User: What surface does this antibody Fv cover on its target, a GIY-YIG nuclease family protein from Burkholderiales?
Target: MATSPVLPSGAAAQRRALIRHYKDNPPPMGVYAVRCDAAQLVCVQSSMNLPGAFNRDQFQLRMGGHPDRPLQQAWHTYGEAALRFEVLDTLKRRADATDADYRSELAALRALWHEELAP
Starting design: VH: QVQLQESGAEVMKPGASVKISCKATGYTFTDFHIEWVKQRPGHGLEWIGEIDPEDGDTYYNEKFKGKATFTADTSSNTAYMQLSSLTSEDSAVYYCARDYLGGLYWGQGTTLTVSS VL: DIELTQSPATLSVTPGDSVSLSCRASQSVKTGLHWYQQKSHESPRLLIKYATELLSGIPSRFSGSGSGTDFTLSINSVETEDFGMYFCQQSSSKVITFGGGTKLEIK

Backbone model:
């Protein structure tokens, strides 16, 4: 299973690096994890826009409105610094594929990574 | 200031469908899920499910699958819940809500009355 | 689903009394338990988040305690404006659930 290049440490640094890289290209799509070791929590998600997904997750967590409720509780309990974001895999765009094709492929890829990272 | 404004009270006949709206202001509509909750006297509060306005993804409480359908219109910052095949059991107050500060921030509620 | 059981169903008191309302979860919700007040013809109002954290603007006579499965909302010296319904809600899991409520009414 393919993985993205190693990103800078820290959620803010990862976000800035992704944004800068993708300003010149369509946003990468793929599968990522949000981890909280203290809570023994790994939340696997997919997105057609990885930089946007990281930004949205961080904003939702800070405002107390993240839809993954175990993750929101972990954030509340252990704080922002206890959560880390990691790109697990990317999916390249193709000229003959639709958004629906990508969403289906991303769902399958997320399921594989979810199984792989399950305790 | 976050505000969720729901559509007005509805009176419907059994077997009909109804669409309740929830207009969001004071935040970026696509940043958060919209939750839907049913309240009847003697039955407490029941979570119906949620929608992500960004991509239209939905998740339904099993009890309400086939009864409720969520949509969202990002051009008007409005979420919708359609209730189908109405019965008297659907008579209730329906709230839209959003997670905020660790709990839910609620609309004012929409009263639905289903009577023959 | 995580079931929340509130007791008592009704609590009749005189203003000035101190009261405790119970919420019990069918499995641990850790600290992910929140308390709401609902007065007649109004939407629920968040009082306490994460078991113990009082929201800004809520009177200090309200307090919350507990973790895991057993939670308590306390009102020290009930005032006439406090009568109404009180609900607990858990956010420890993807599926939100609510308690059945406790009605606080004047004796």
């Amino acid at each position: 299973m393919a993985t993205s290049p190693v990103l800078p440490s820290g959620a803010a640094a990862q976000r800035r690096a992704l944004i800068r890289h993708y300003k010149d290209n369509p946003p990468p799509m793929g599968v990522y994890a949000v981890r909280c070791d203290a809570a023994q929590l790994v939340c696997v998600q997919s997105s057609m826009n990885l930089p946007g997904a990281f930004n949205r997750d961080q904003f939702q967590l800070r405002m107390g409105g993240h839809p993954d409720r175990p993750l929101q509780q972990a954030w509340h309990t252990y704080g922002e610094a206890a959560l880390r974001f990691e790109v697990l895999d990317t999916l390249k765009r193709r000229a003959d594929a639709t958004d629906a094709d990508y969403r289906s492929e991303l769902a399958a890829l997320r399921a594989l990574w979810h199984e792989e990272l399950a305790p | 200031q976050v505000q969720l404004q729901e559509s007005g009270a509805e009176v419907m006949k059994p077997g009909a469908s109804v669409k309740i709206s929830c207009k969001a202001t004071g935040y970026t509509f696509t940043d958060f899920h919209i939750e839907w909750v049913k309240q009847r006297p003697g039955h407490g509060l029941e979570w119906i499910g949620e929608i992500d306005p960004e991509d239209g993804d939905t998740y339904y409480n099993e009890k309400f699958k086939g009864k409720a359908t969520f949509t969202a219109d990002t051009s008007s910052n409005t979420a919708y819940m359609q209730l189908s095949s109405l019965t008297s059991e659907d008579s209730a107050v329906y709230y839209c809500a959003r997670d905020y500060l660790g709990g839910l921030y609620w609309g004012q509620g929409t009263t639905l009355t289903v009577s023959s | 689903d995580i079931e929340l059981t509130q007791s008592p169903a009704t609590l009749s008191v005189t203003p000035g009394d101190s009261v405790s309302l119970s919420c019990r979860a069918s499995q641990s919700v850790k600290t992910g338990l929140h308390w709401y007040q609902q007065k007649s013809h109004e939407s629920p109002r968040l009082l306490i988040k994460y078991a113990t954290e009082l929201l800004s603007g809520i009177p200090s006579r309200f307090s919350g305690s507990g973790s895991g499965t057993d939670f308590t909302l306390s009102i020290n010296s009930v005032e006439t404006e406090d009568f109404g319904m009180y609900f607990c809600q858990q956010s420890s899991s993807k599926v939100i659930t609510f308690g059945g409520g406790t009605k606080l009414e004047i004796k």

Model: It covers a helical stretch bearing target Arg56, Phe59, Gln60 and Met63, the loop from Gly64 to Asp68, and a helical stretch bearing Arg69, Gln73 and His76. Numbering is sequential along each chain, not by an antibody scheme. All structures and binding effects here are computed, not measured.

User: Heavy Glu54, in CDR-H2, packs against target Arg56 and forms a salt bridge with it. What is the expected effect of heavy E54R?

Model: It is expected to enhance binding, and the mutant becomes the baseline. Heavy Arg54 still lies against target Arg56, now with like charges close together. Arginines can stack their flat ends, but these contacts do not really explain the gain.

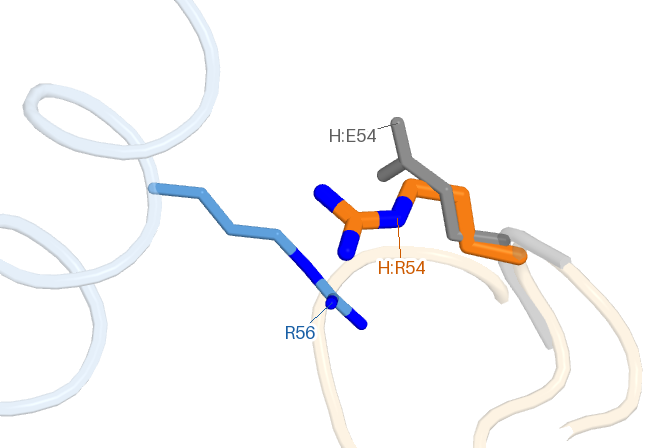
Heavy E54R beside target Arg56, with the old side chain gray, the new one orange and the target's residues blue. Only one of the repeated predictions is pictured each time, with dashes for its possible hydrogen bonds; the text follows the consensus of the predictions, so the two can differ.

User: Heavy Asp99, in CDR-H3, rests on target Gly65 and pairs with target Arg69. True or false: heavy D99A would boost affinity.

Model: True, predicted affinity goes up, so this is the new baseline. Alanine gives up the salt bridge but keeps the Gly65 contact, and heavy Tyr100 now packs against target Met63. A small, uncharged side chain may let the two loops settle together.

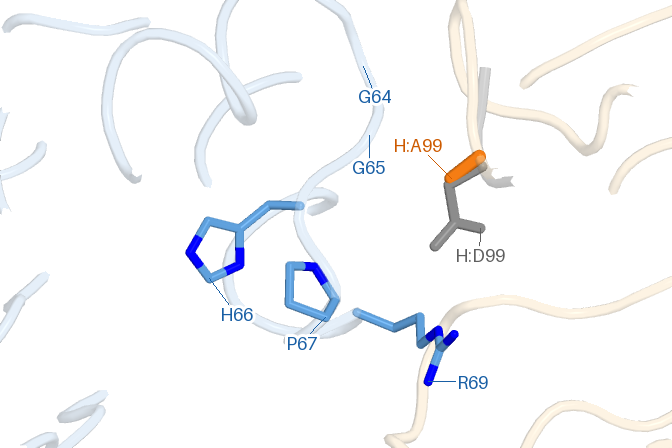
Heavy D99A with the target's Gly64 to Pro67 loop and Arg69.

User: Heavy Glu35 in CDR-H1 forms a salt bridge with target Arg69, and heavy Asp52 in CDR-H2 forms one with target Arg56. Heavy E35D + heavy D52N: good idea or bad?

Model: Bad idea by the predictions: binding drops, and the baseline stays. Heavy Asp35 still reaches Arg69, but heavy Asn52 has no lasting contact, and heavy Tyr100 leaves target Met63. Losing the charge partner for Arg56 is a plausible cause, though the two mutations cannot be separated.

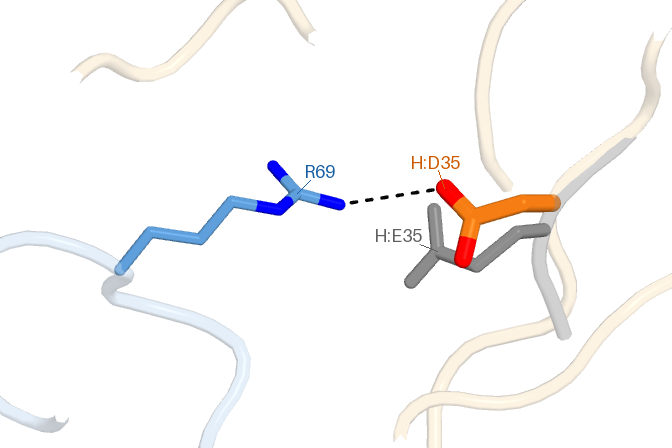
Heavy E35D beside target Arg69.

User: Heavy Glu50, in CDR-H2, also pairs with target Arg69. What happens to binding in the heavy E50R mutant?

Model: Predicted binding falls sharply, so the mutation is dropped. The antibody cannot be placed reliably on the target. A long, positive side chain probably crowds and repels Arg69.

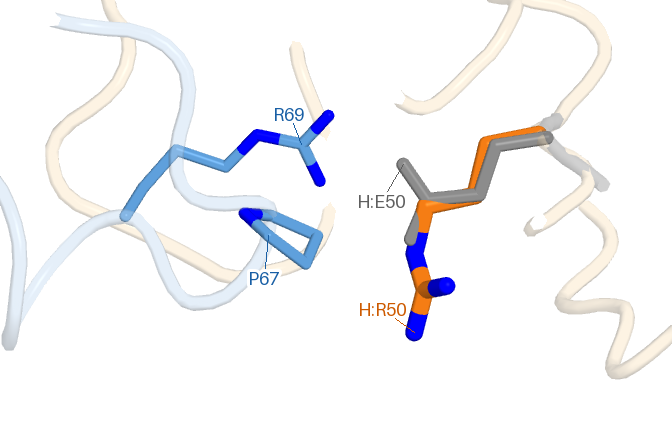
Heavy E50R laid onto the earlier design's pose, with target Pro67 and Arg69.

User: Heavy Gly102, in CDR-H3, makes a backbone-to-backbone hydrogen bond with target Gly64. What's the verdict on heavy G102K?

Model: Unfavorable, with much weaker predicted binding, and the baseline stands. Heavy Lys102 holds no consistent contact with the target. Where backbones come this close, there may be little room for a side chain.

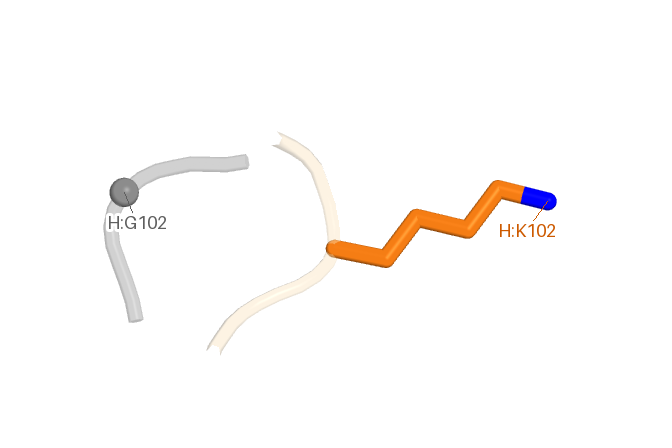
Heavy G102K with the old binder laid onto the new pose and no target residue near enough to draw.

User: Heavy Arg54 lies against target Arg56, while light Leu54, in CDR-L2, has no regular target contact. Does heavy R54E + light L54S give the target a stronger partner than the baseline?

Model: No, a far weaker one is predicted, and neither mutation is kept. Heavy Glu54 regains its salt bridge, and light Ser54 stays out of contact. Heavy Ala99 loses target Gly65, and light Val29 and Ser92 lose their hydrogen bonds to target Gln73. The drop agrees with the earlier preference for arginine, but the light mutation may contribute.

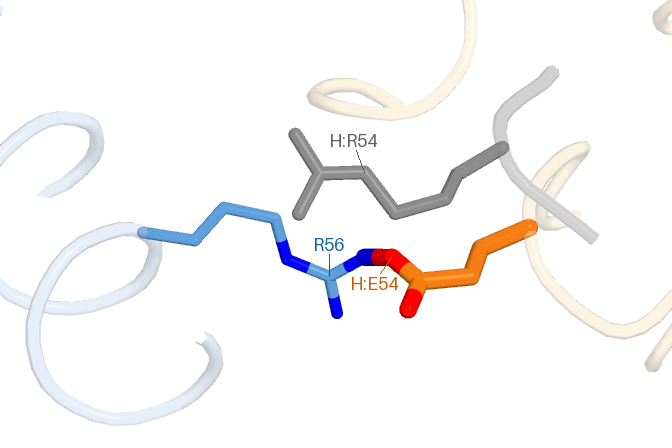
Heavy R54E beside target Arg56.

User: Light Ser93, in CDR-L3, only grazes target Arg69 and Pro70. In short, what should light S93A do?

Model: It is expected to have little effect on binding, so serine stays. Alanine brushes the same residues, which suggests the hydroxyl contributes little.

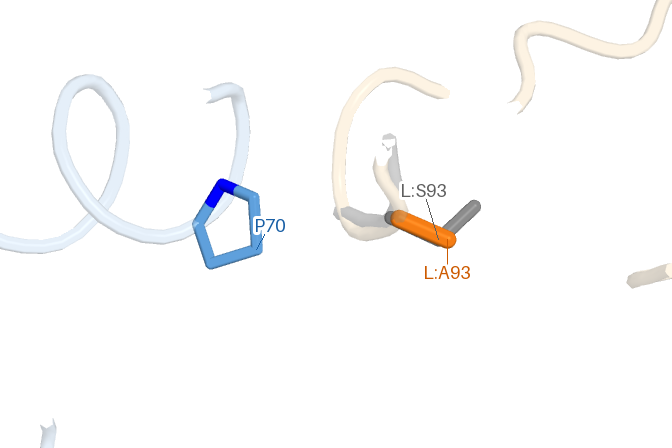
Light S93A near target Pro70.

User: Heavy Ala99 sits against target Gly65. True or false: heavy A99H would raise affinity.

Model: False; predicted affinity goes down steeply, and alanine is retained. The antibody adopts a different pose, with heavy His99 just skimming target Asn55. The ring is probably too bulky for a spot that accepts aspartate and favors alanine.

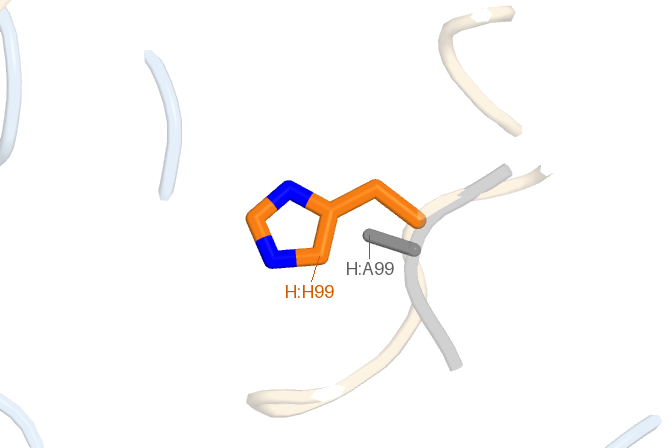
Heavy A99H with the old binder laid onto the new pose and no target residue within drawing range.

User: Back to heavy Gly102 and its backbone bond with target Gly64. Is heavy G102R a good or bad idea?

Model: A bad one: modelled binding drops heavily, leaving the baseline unchanged. No dependable arrangement of the complex emerges. As with lysine, the likely trouble is added bulk or the loss of glycine's backbone freedom.

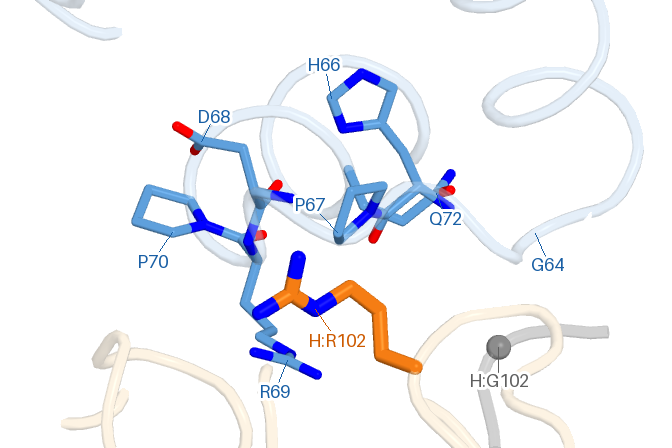
Heavy G102R laid onto the earlier design's pose, with target Gly64, His66 to Pro70, and Gln72.

User: Heavy Leu101, in CDR-H3, bonds backbone to backbone with target Met63. Light Val95, in CDR-L3, has no persistent target contact. What happens with heavy L101D + light V95I?

Model: Predicted binding goes up, and both mutations enter the baseline. Heavy Asp101 keeps the backbone bond, and light Ile95 lightly touches target Arg69. These contacts change too little to explain the gain, and neither mutation can be credited alone.

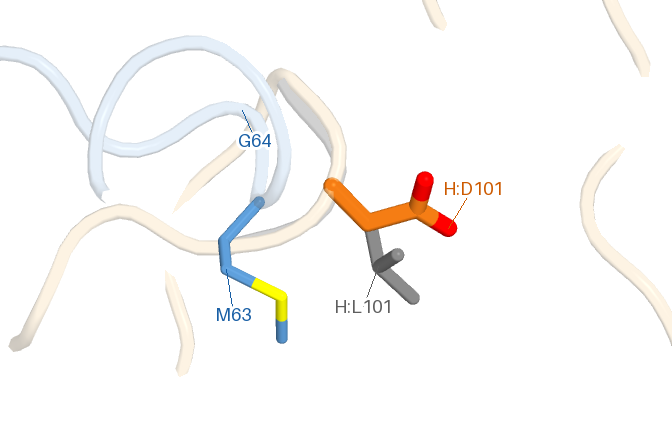
Heavy L101D with target Met63 and Gly64.

User: Light Ser91, in CDR-L3, nestles against target Arg69. Your verdict on light S91K?

Model: Strongly unfavorable for predicted binding, so it is set aside. The antibody's placement becomes uncertain. Lysine probably brings too much length and positive charge next to Arg69, echoing heavy E50R.

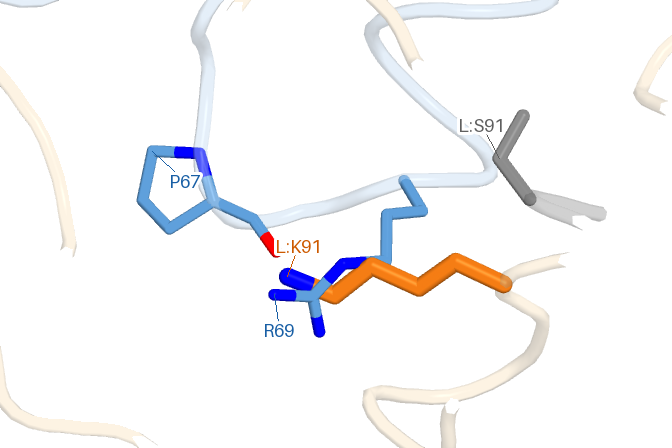
Light S91K laid onto the earlier design's pose, with target Pro67 and Arg69.

User: Light Ser93 still has its glancing contact with target Arg69 and Pro70. Does light S93Q make a stronger partner?

Model: No, a roughly equivalent one is predicted, and the baseline holds. Glutamine makes the same faint contacts, while light Ser92 loses its hydrogen bond to target Gln73. Position 93 seems peripheral enough to take different sizes.

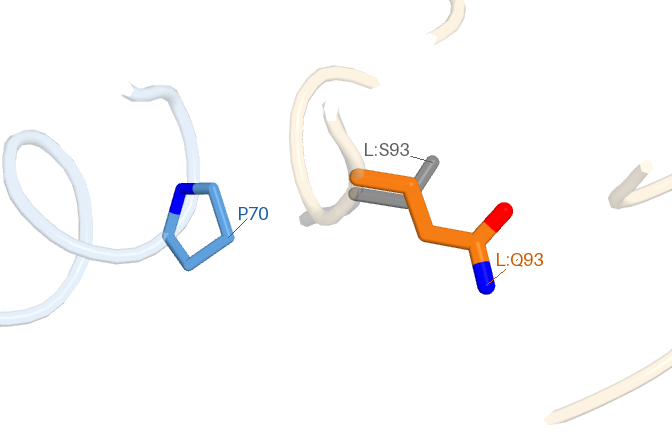
Light S93Q near target Pro70.

User: Heavy Arg54 packs against target Arg56, and heavy Gly102 bonds to target Gly64. What is the expected effect of heavy R54G + heavy G102L?

Model: It is expected to diminish binding greatly, and neither mutation carries forward. Heavy Gly54 loses touch with the target, while heavy Leu102 keeps the backbone bond and presses against Gly64. Either could be responsible: lost packing at 54, or strain from a side chain at 102.

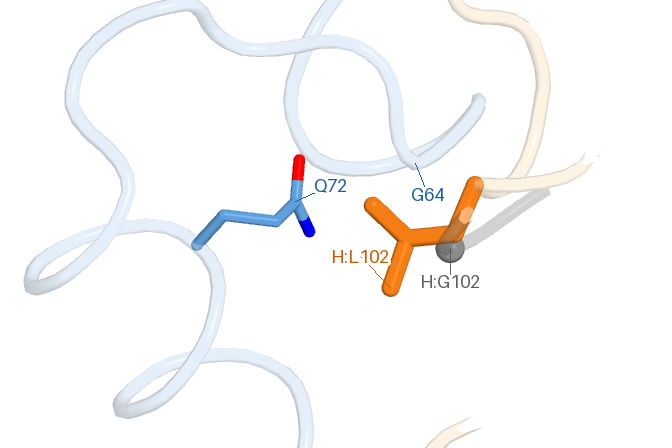
Heavy G102L with target Gly64 and Gln72.

User: Heavy Glu50 retains its salt bridge to target Arg69. True or false: heavy E50S would boost affinity.

Model: False; predicted affinity stays about level, and glutamate remains. Heavy Ser50 makes no sustained contact, so this bridge appears dispensable, perhaps because heavy Glu35 also pairs with Arg69. That suggests heavy E50R suffers from what arginine adds.

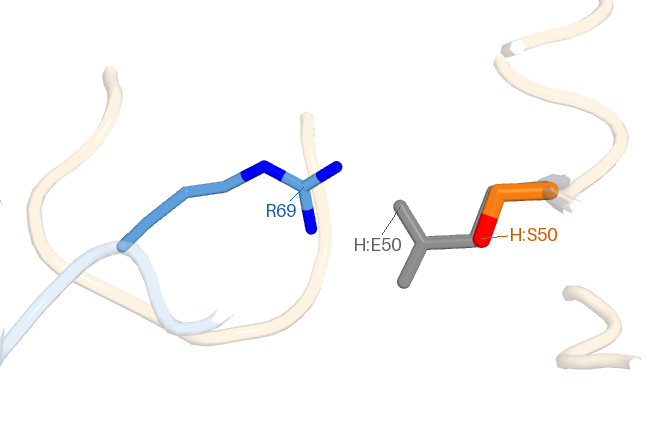
Heavy E50S beside target Arg69.

User: Which design is best overall?

Model: The one carrying heavy E54R + heavy D99A + heavy L101D + light V95I. Its predicted binding is far better than the starting design's, and its interface is modelled with confidence.
Final design: VH: QVQLQESGAEVMKPGASVKISCKATGYTFTDFHIEWVKQRPGHGLEWIGEIDPRDGDTYYNEKFKGKATFTADTSSNTAYMQLSSLTSEDSAVYYCARAYDGGLYWGQGTTLTVSS VL: DIELTQSPATLSVTPGDSVSLSCRASQSVKTGLHWYQQKSHESPRLLIKYATELLSGIPSRFSGSGSGTDFTLSINSVETEDFGMYFCQQSSSKIITFGGGTKLEIK

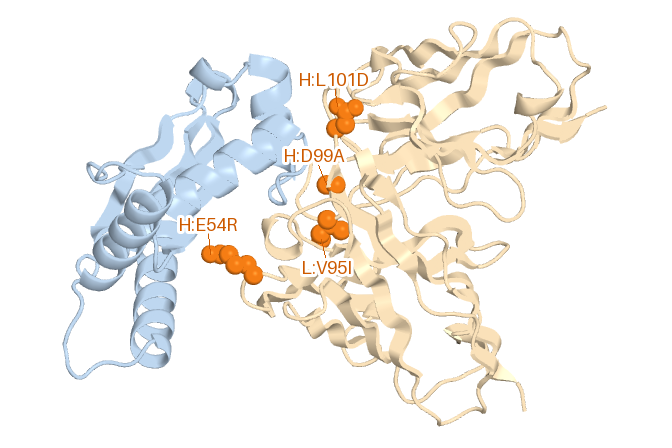
The whole final complex, with the target pale blue, the binder pale orange and side chains that differ from the start as orange spheres.

User: What does this target want from a binder?

Model: The predictions favor a close fit to the target's Met63 to Gly65 stretch: small, neutral alanine at heavy 99, heavy Tyr100 against Met63, and backbone bonds from heavy 101 and Gly102. Aspartate at heavy 101 is favored together with isoleucine at light 95.

At target Arg56, they favor arginine at heavy 54, and probably an acid at heavy 52. Target Arg69 sits among heavy Glu35 and Glu50, light Ile96 and the small light Ser91, but it does not need every salt bridge available. Light 93 tolerates serine, alanine or glutamine.

Other modelled contacts, whose side chains are untested, include aromatic heavy Phe32 against target Phe59 and Met63, heavy His33 on target Pro67, and light Tyr50 against target Gln73 and His76.

The predictions argue against bulk at heavy 99, replacing heavy Gly102, and long, positive side chains facing target Arg69 from heavy 50 or light 91.